The site on the UPF0223 protein EF_2462 from Enterococcus faecalis poses a mixed chemical problem. A helical stretch of small and polar residues offers backbone to pair with but little hydrophobic bulk to grip, and around it lie many acidic groups, a few basic ones and several tyrosines. A binder, here an antibody Fv, has to fit this surface while compensating the polar groups it shields from water.

Target sequence: MKDYQYPLDLDWTTEEMVIVTNMWTAVEQANETGLPVDKFLTTYQQFKTVVKSIGEEKRLGREFENASGYSLYRTLQQAKKQGSGKLKLGDD

Starting design: VH: QVQLVQSGAEVKKPGASVKVSCKASGYTFTSFVMHWVRQAPGQGLEWMGRIVVYKGKTKYAPRLQDRVTMTRDTSTSTVYMELSSLRSEDTAVYYCARMENHSLDYWGQGTTVTVSS VL: DVVMTQSPLSLPVTLGQPASISCKSSQSLLDEEGVTRLNWFQQRPGQSPRRLIYEASKRASGVPDRFSGSGSGTDFTLKISRVEAEDVGVYYCMQSVKKRLTFGQGTRLEIK

The two are predicted to dock like this:
Amino acid sequence: MKDYQYPLDLDWTTEEMVIVTNMWTAVEQANETGLPVDKFLTTYQQFKTVVKSIGEEKRLGREFENASGYSLYRTLQQAKKQGSGKLKLGDD
Amino acid sequence: QVQLVQSGAEVKKPGASVKVSCKASGYTFTSFVMHWVRQAPGQGLEWMGRIVVYKGKTKYAPRLQDRVTMTRDTSTSTVYMELSSLRSEDTAVYYCARMENHSLDYWGQGTTVTVSS
Amino acid sequence: DVVMTQSPLSLPVTLGQPASISCKSSQSLLDEEGVTRLNWFQQRPGQSPRRLIYEASKRASGVPDRFSGSGSGTDFTLKISRVEAEDVGVYYCMQSVKKRLTFGQGTRLEIK
């Protein structure tokens, strides 16, 4: 499920693009079928090695939400609050 | 310059179906969710549903769930809304609108669908 | 669903005078990131809606500065500082805090 329509930065290496794409995939899974909280949080930790600033994270999260309808921020907050188990957000 | 250009007006009989198109230009089509909103004569705006363009995933208003289908064709940058089992109360102007930053920033020109016996 | 209630529903205004439209929501429109997801649209006679205001108070590109939005939580206001003839039309508020978007009933602005 790799989709080239997600936000890209020309300065990223191939490895960095994979790391960022994994974050978007995890957000989609959390909002559709679900995934383990620990897998989501680990993916987020890797994402932060590429997207280090809060400003850049917010910008990319907004671009992703425009395209997908899913919020990185809301999903992350739910994962942190829940702490364990299956992360799956309901429909609004 | 973002443009959403819709197909032309339709006149239908009750029980028929209608399929309205919305062709996007001036932006990356797959980077934005598309919504459909309709407006019956003299009435306000009613949200019908939306489609996540890059994946084709949809969410519909519960009142229309059984009768509406939204699709897209990324090769032509076009979204479609099909409404089946038409009734006279489906007479309306149908709009596509792009979602950007939690707002509908650009709207199509509208497509009038008239359902009459 | 989030219910959006506009007042007045009909607003006759003398050319050059200010106009004010109220929109109230049945629940807070503040999202988890601190953004207020309230939008205003203008629909001129025979035209499609046009975005005026997003995030309660941010003017969309190309919208004249005589239009302004304010409010927070559940109470919002659209103001036109000096009404011009081209402002005739129907104004709608809309919430986007939920995936299922909902609109106010509309306020018809007319020149008297």

All structures and binding effects described here are computed, and none is measured. Numbering runs sequentially along each chain. Binder residues are marked heavy or light, and unmarked residues belong to the target.

At the start, the backbones of heavy S31 and heavy V33 in CDR-H1 hydrogen-bond to those of A67 and N66. In CDR-H2, heavy K55 forms salt bridges with E28 and E32, and heavy K59 with D91. In CDR-L1, light E32 pairs with R74.

Step 1 makes the edits heavy V33Q, heavy V53P and light E32D, and predicted affinity stays about level. The glutamine keeps the backbone bond to N66 and adds a hydrogen bond to the E65 backbone, while heavy position 53 makes no lasting contact either way. The shorter light D32 gives up R74 and bonds to Y73 through its backbone. The pose shifts, and heavy K55 loses E28. The starting design remains the running best.

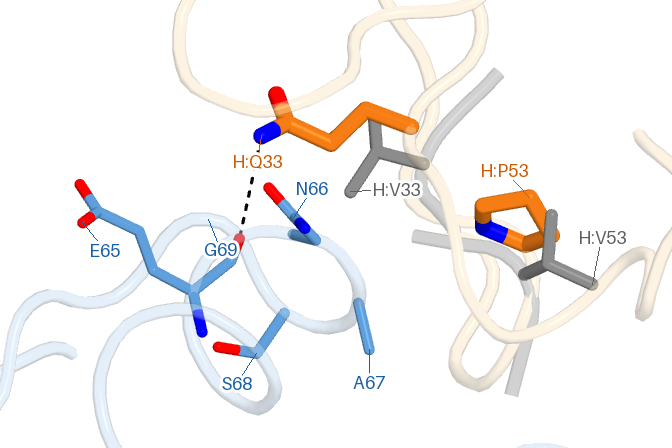
Heavy V33Q and heavy V53P are shown with E65 through G69, with old side chains in gray, new ones in orange and target residues in blue. These views use one predicted model apiece and draw its polar contacts as dashes; the discussion ignores those that don't recur across predictions.

Step 2 tries heavy T30L, heavy F32Y and heavy V53P, leaving the design about as likely to bind, by the model. Heavy position 30 moves its contact from Q5 to Y4, and the tyrosine rests on N66 as the phenylalanine does. Heavy Y54 trades A67 and S68 for hydrogen bonds to D3 and the K2 backbone, while heavy K59 loses D91. The edits are dropped.

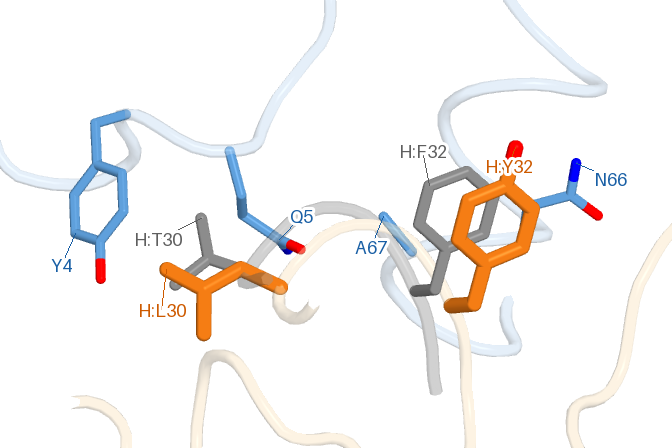
Heavy T30L and heavy F32Y appear with Y4, Q5, N66 and A67.

With heavy V33L and heavy K57R in step 3, predicted affinity rises sharply. Leucine keeps the backbone bond to N66 and reaches onto A67 and G69, small residues that plausibly leave room for a longer nonpolar side chain. In CDR-H2, where lysine simply lies against E32, arginine forms a salt bridge, hydrogen-bonds to Y70 and the S68 backbone, and leans on Y70. This step alone cannot divide the credit. Both edits enter the running best.

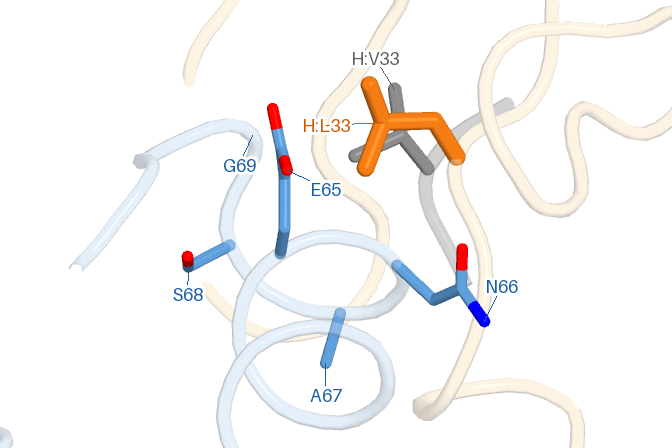
Heavy V33L is shown beside E65 through G69.

Step 4 combines heavy F32N, heavy N101D and light E33L, with little change in predicted binding. In CDR-H3, the aspartate adds a salt bridge to R62 and another hydrogen bond to N66. Light L33 stays against Y73 and removes a negative charge near E65. However, heavy N32 only grazes N66, and heavy R57 loses its S68 bond and Y70 packing. Gains and losses may cancel, and the running best stands.

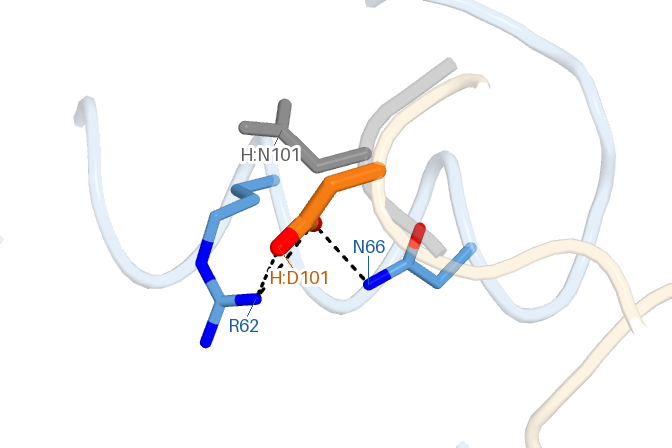
Heavy N101D is drawn with R62 and N66.

Step 5 introduces heavy T30R, heavy Y54H and light E33V, and the modelled interface deteriorates badly. The arginine turns a faint contact with D3 into a salt bridge, the histidine keeps Q5, and the valine keeps Y73. Elsewhere, heavy L33 comes off A67 and heavy H102 off E65. A new charge pair at the edge may come at the expense of the central fit, though no single edit can be blamed. None is kept.

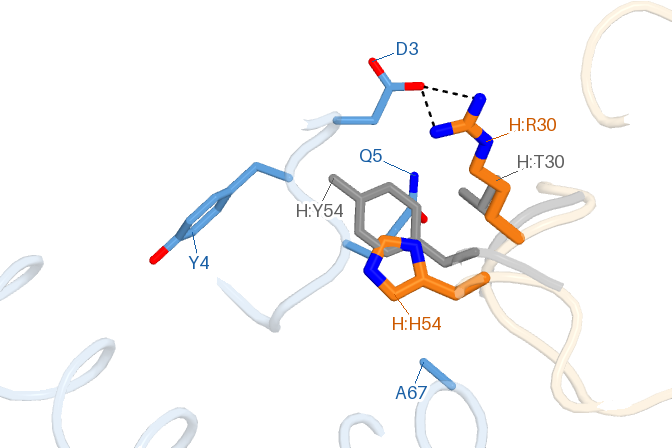
Heavy Y54H and heavy T30R appear with D3, Y4, Q5 and A67.

Heavy Y54D, heavy E100I and light K98I, in step 6, leave predicted affinity about where it is. The aspartate swaps packing against Q5 for a bond to its backbone and contact with Y4. Heavy position 100 only brushes N66 either way, and light I98 in CDR-L3 loses a marginal contact with D92. The aromatic ring at heavy position 54 seems replaceable. The running best is unchanged.

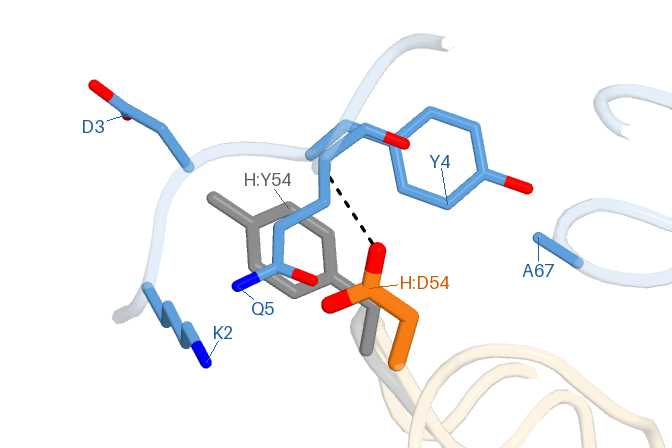
Heavy Y54D is shown with K2 through Q5 and A67.

Step 7 makes heavy R57K and light K98R, and the result is roughly equal by the score. The restored lysine now forms the E32 salt bridge and Y70 hydrogen bond, though it lacks arginine's S68 bond and Y70 packing. Light position 98 hardly reaches D92 with either residue. Unless the light edit hides a loss, this points to heavy V33L as the main source of the gain in step 3. The running best keeps heavy R57 and light K98.

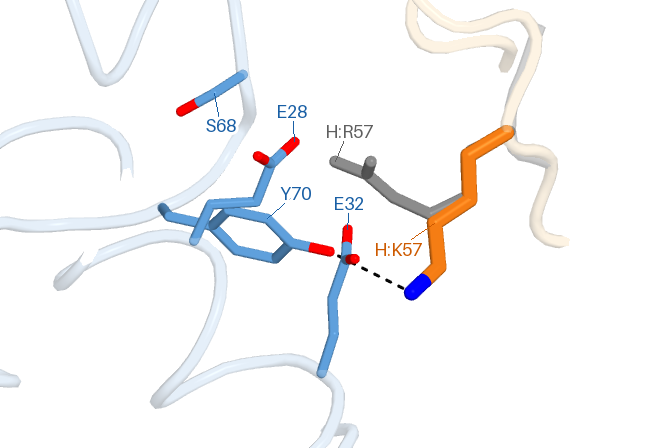
Heavy R57K is drawn with E28, E32, S68 and Y70.

In step 8, heavy T30K, heavy E100H and light E33N are predicted to diminish binding greatly. The lysine gains a salt bridge to D3, the histidine stays at the fringe of N66, and light N33 nearly lets go of Y73. More tellingly, heavy F32 leaves N66, and heavy L33 loses both its backbone bond to N66 and its contact with A67. As in step 5, a long cation at heavy position 30 accompanies a looser CDR-H1. The edits are discarded.

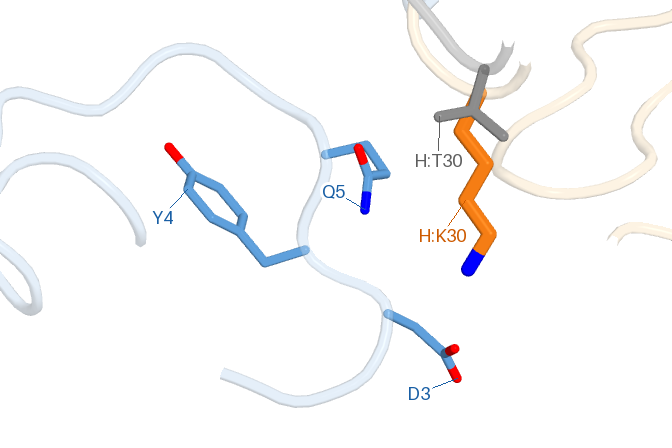
Heavy T30K appears with D3, Y4 and Q5.

Step 9 brings heavy F32Y, heavy E100K and light E32D, and the modelled interface improves. The tyrosine maintains ring contact with N66, and light D32 holds the R74 salt bridge while its packing moves to Y73. Heavy N101 gains a hydrogen bond to N66. Heavy K100 scarcely meets the target, but replacing an acid with a base may suit this acidic surface from a distance. The modest contact changes do not settle the cause. All three edits join the running best.

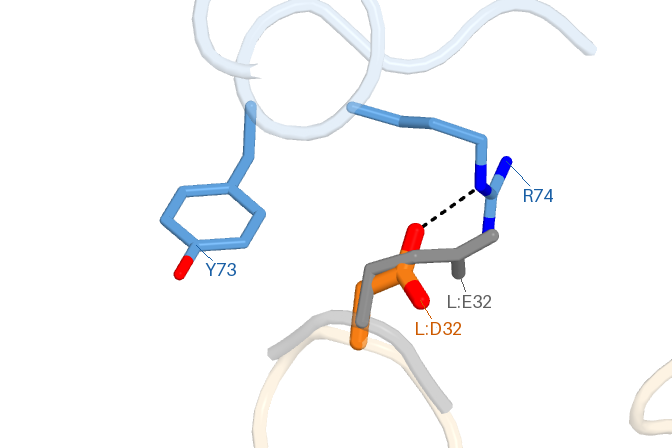
Light E32D is shown with Y73 and R74.

Step 10 tests heavy V52N, heavy N101D and heavy H102K, and predicted binding holds about steady. The asparagine exchanges contact with S68 for a hydrogen bond to Y6, and the lysine turns a hydrogen bond with E65 into a salt bridge. The aspartate keeps N66 but leaves R62. Heavy L33 slides from A67 and G69 onto S68, which may offset the polar gains. Nothing is carried forward.

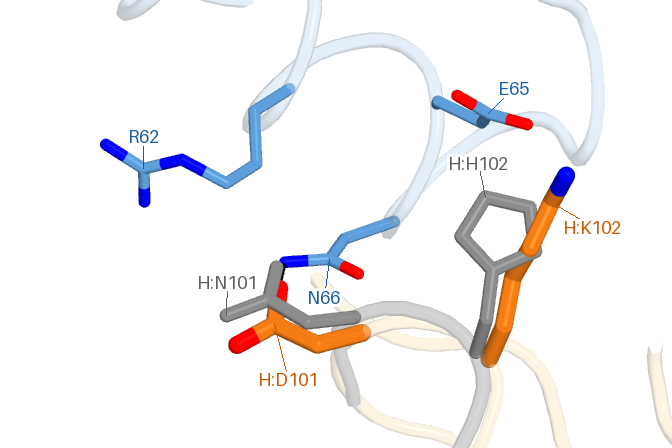
Heavy N101D and heavy H102K are drawn with R62, E65 and N66.

After heavy T30Y, heavy K55L and light K99Y in step 11, predicted affinity falls steeply. Heavy Y30 loses the hydrogen bond that threonine makes to Q5 in the running best, and leucine cannot replace the salt bridges of heavy K55 to D3 and E28. Light Y99 covers D91 as well as D92, but heavy L33 loses A67 and heavy R57 loses its S68 bond. Lost charge pairing and a poorer central fit are both plausible causes. The running best stands.

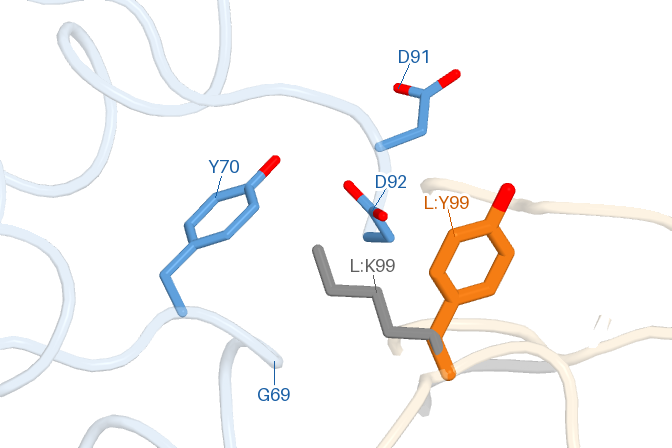
Light K99Y appears with G69, Y70, D91 and D92.

Step 12 edits CDR-H3 with heavy M99L, heavy N101D and heavy S103T, and the design is slightly superior by the score. The aspartate makes the same contacts with R62 and N66 as the asparagine, and the other two positions have no stable target contact before or after. The contacts do not explain the gain, although a negative charge near R62 or a better-supported loop could contribute. This becomes the running best.

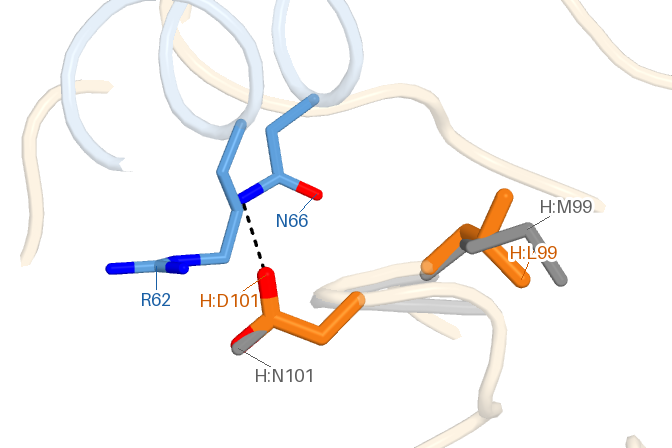
Heavy N101D and heavy M99L are shown with R62 and N66.

Step 13 applies heavy L33A, heavy T103S and light K98R, making the design less likely to bind, by the model. Alanine loses leucine's hold on A67 and G69 and only skims N66. Heavy S103 stays clear of the target, light R98 adds a bond to the D92 backbone, and heavy D101 loses R62. The result fits a need for nonpolar reach at heavy position 33, though that edit is not isolated. The edits are dropped.

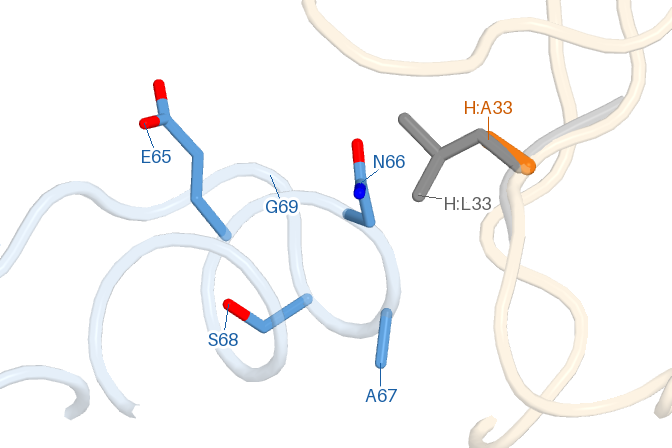
Heavy L33A is drawn beside E65 through G69.

In step 14, heavy Y54R, heavy R57K and light D32E make little difference to predicted affinity. Heavy R54 keeps Y4 and adds Y6, a bond to the D3 backbone and a salt bridge to E28, whereas heavy K57 retains only a trace of arginine's contacts. Light E32 still pairs with R74 and also engages Y73. One CDR-H2 cation may be compensating for the other. The running best does not change.

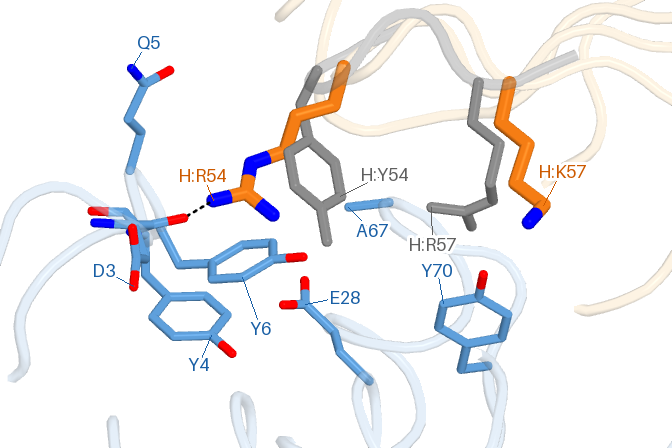
Heavy Y54R and heavy R57K appear with D3 through Y6, E28, A67 and Y70.

Step 15 makes heavy Y32T, light K98R and light K99R, and the modelled interface deteriorates. Threonine largely gives up the ring's contact with N66, while light R98 stays on D92. Light R99 gains hydrogen bonds to N31, D91 and D92 but brings its positive charge close to R74, whose salt bridge to light D32 disappears. The missing ring, the disturbed charges or both may outweigh the new bonds. None of the edits is kept.

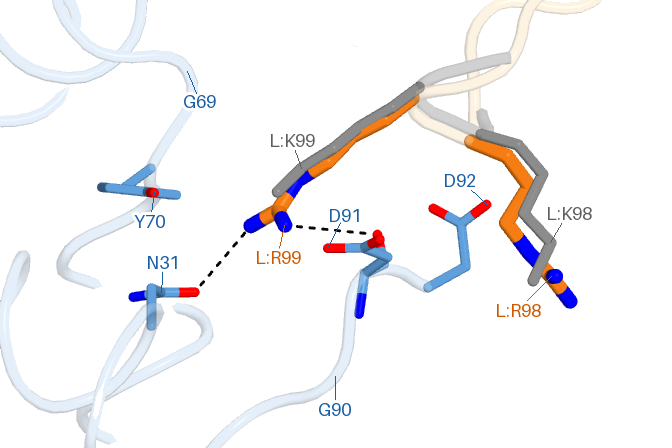
Light K99R and light K98R are shown with N31, G69, Y70 and G90 through D92.

Heavy T28Q and heavy S31Q, in step 16, give a design about equal by the score. Heavy Q28 newly reaches K2, and heavy Q31 bonds to the backbones of Y4 and Q5 while keeping its backbone pairing with A67. In exchange, heavy T30 loses its Q5 bond, heavy L33 loses G69 and light K99 loses D92. Extra bonds to the target's N-terminal loop may merely replace bonds to water. The running best stays.

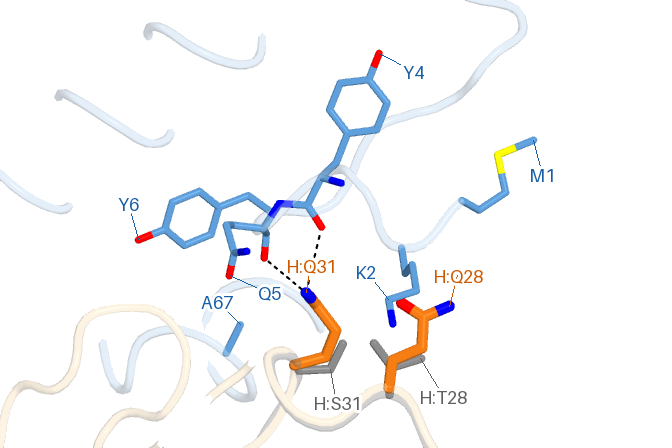
Heavy S31Q and heavy T28Q are drawn with M1, K2, Y4, Q5, Y6 and A67.

Step 17 pairs heavy T30L with heavy D101N, and predicted affinity falls slightly. Leucine touches Q5 but cannot supply threonine's hydrogen bond. Asparagine preserves the aspartate's contacts while removing the charge near R62. Either could account for the small loss, though both exchanges also feature in steps with no net effect. Neither edit is kept.

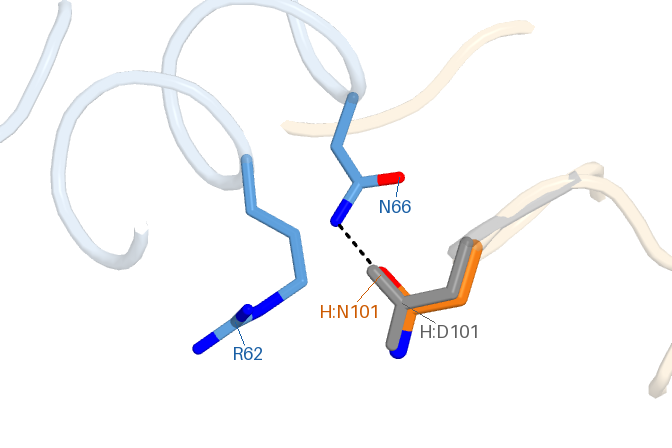
Heavy D101N appears with R62 and N66.

The overall best is the design from step 12, whose predicted binding is far better than that of the start and whose interface is modelled with confidence. It carries heavy F32Y, heavy V33L, heavy K57R, heavy M99L, heavy E100K, heavy N101D, heavy S103T and light E32D.

Final design: VH: QVQLVQSGAEVKKPGASVKVSCKASGYTFTSYLMHWVRQAPGQGLEWMGRIVVYKGRTKYAPRLQDRVTMTRDTSTSTVYMELSSLRSEDTAVYYCARLKDHTLDYWGQGTTVTVSS VL: DVVMTQSPLSLPVTLGQPASISCKSSQSLLDDEGVTRLNWFQQRPGQSPRRLIYEASKRASGVPDRFSGSGSGTDFTLKISRVEAEDVGVYYCMQSVKKRLTFGQGTRLEIK

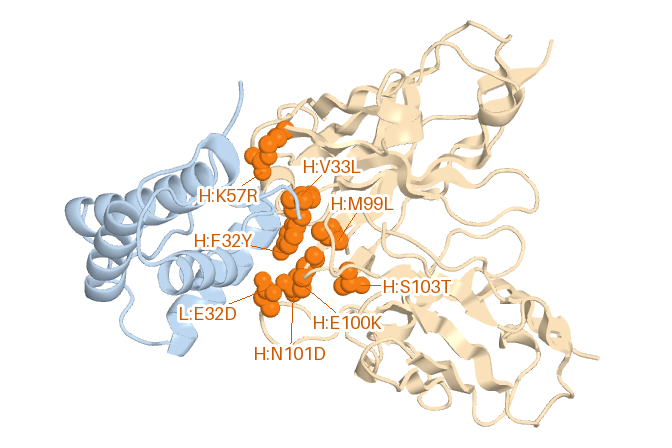
The whole final complex shows the target in pale blue and the binder in pale orange, with side chains that differ from the start as orange spheres.

Against this target, the predictions favor above all a CDR-H1 seated closely on N66 through G69. That means a backbone bond from heavy position 31 to A67, an aromatic ring at heavy position 32 against N66, and leucine at heavy position 33 over A67 and G69. The leucine has the strongest support, and its contact with A67 disappears in every large predicted loss.

Around that center, they favor complementary charges: lysine at heavy position 55 for E28, arginine or lysine at heavy position 57 for E32 and Y70, and either acid at light position 32 for R74. Heavy position 101 suits a short hydrogen-bonding side chain for N66, with at most a slight preference for aspartate. Heavy position 54 tolerates either charge.

Because the edits come in groups, the cautions are inferences. The predictions favor keeping threonine at heavy position 30, where arginine, lysine and tyrosine each accompany a large loss, and lysine at light position 99 beside D92. Removing the charge of light E33 brings no evident gain, despite its closeness to E65. They argue against shrinking heavy positions 32 and 33, and against adding polar contacts at the rim if the central packing loosens in return.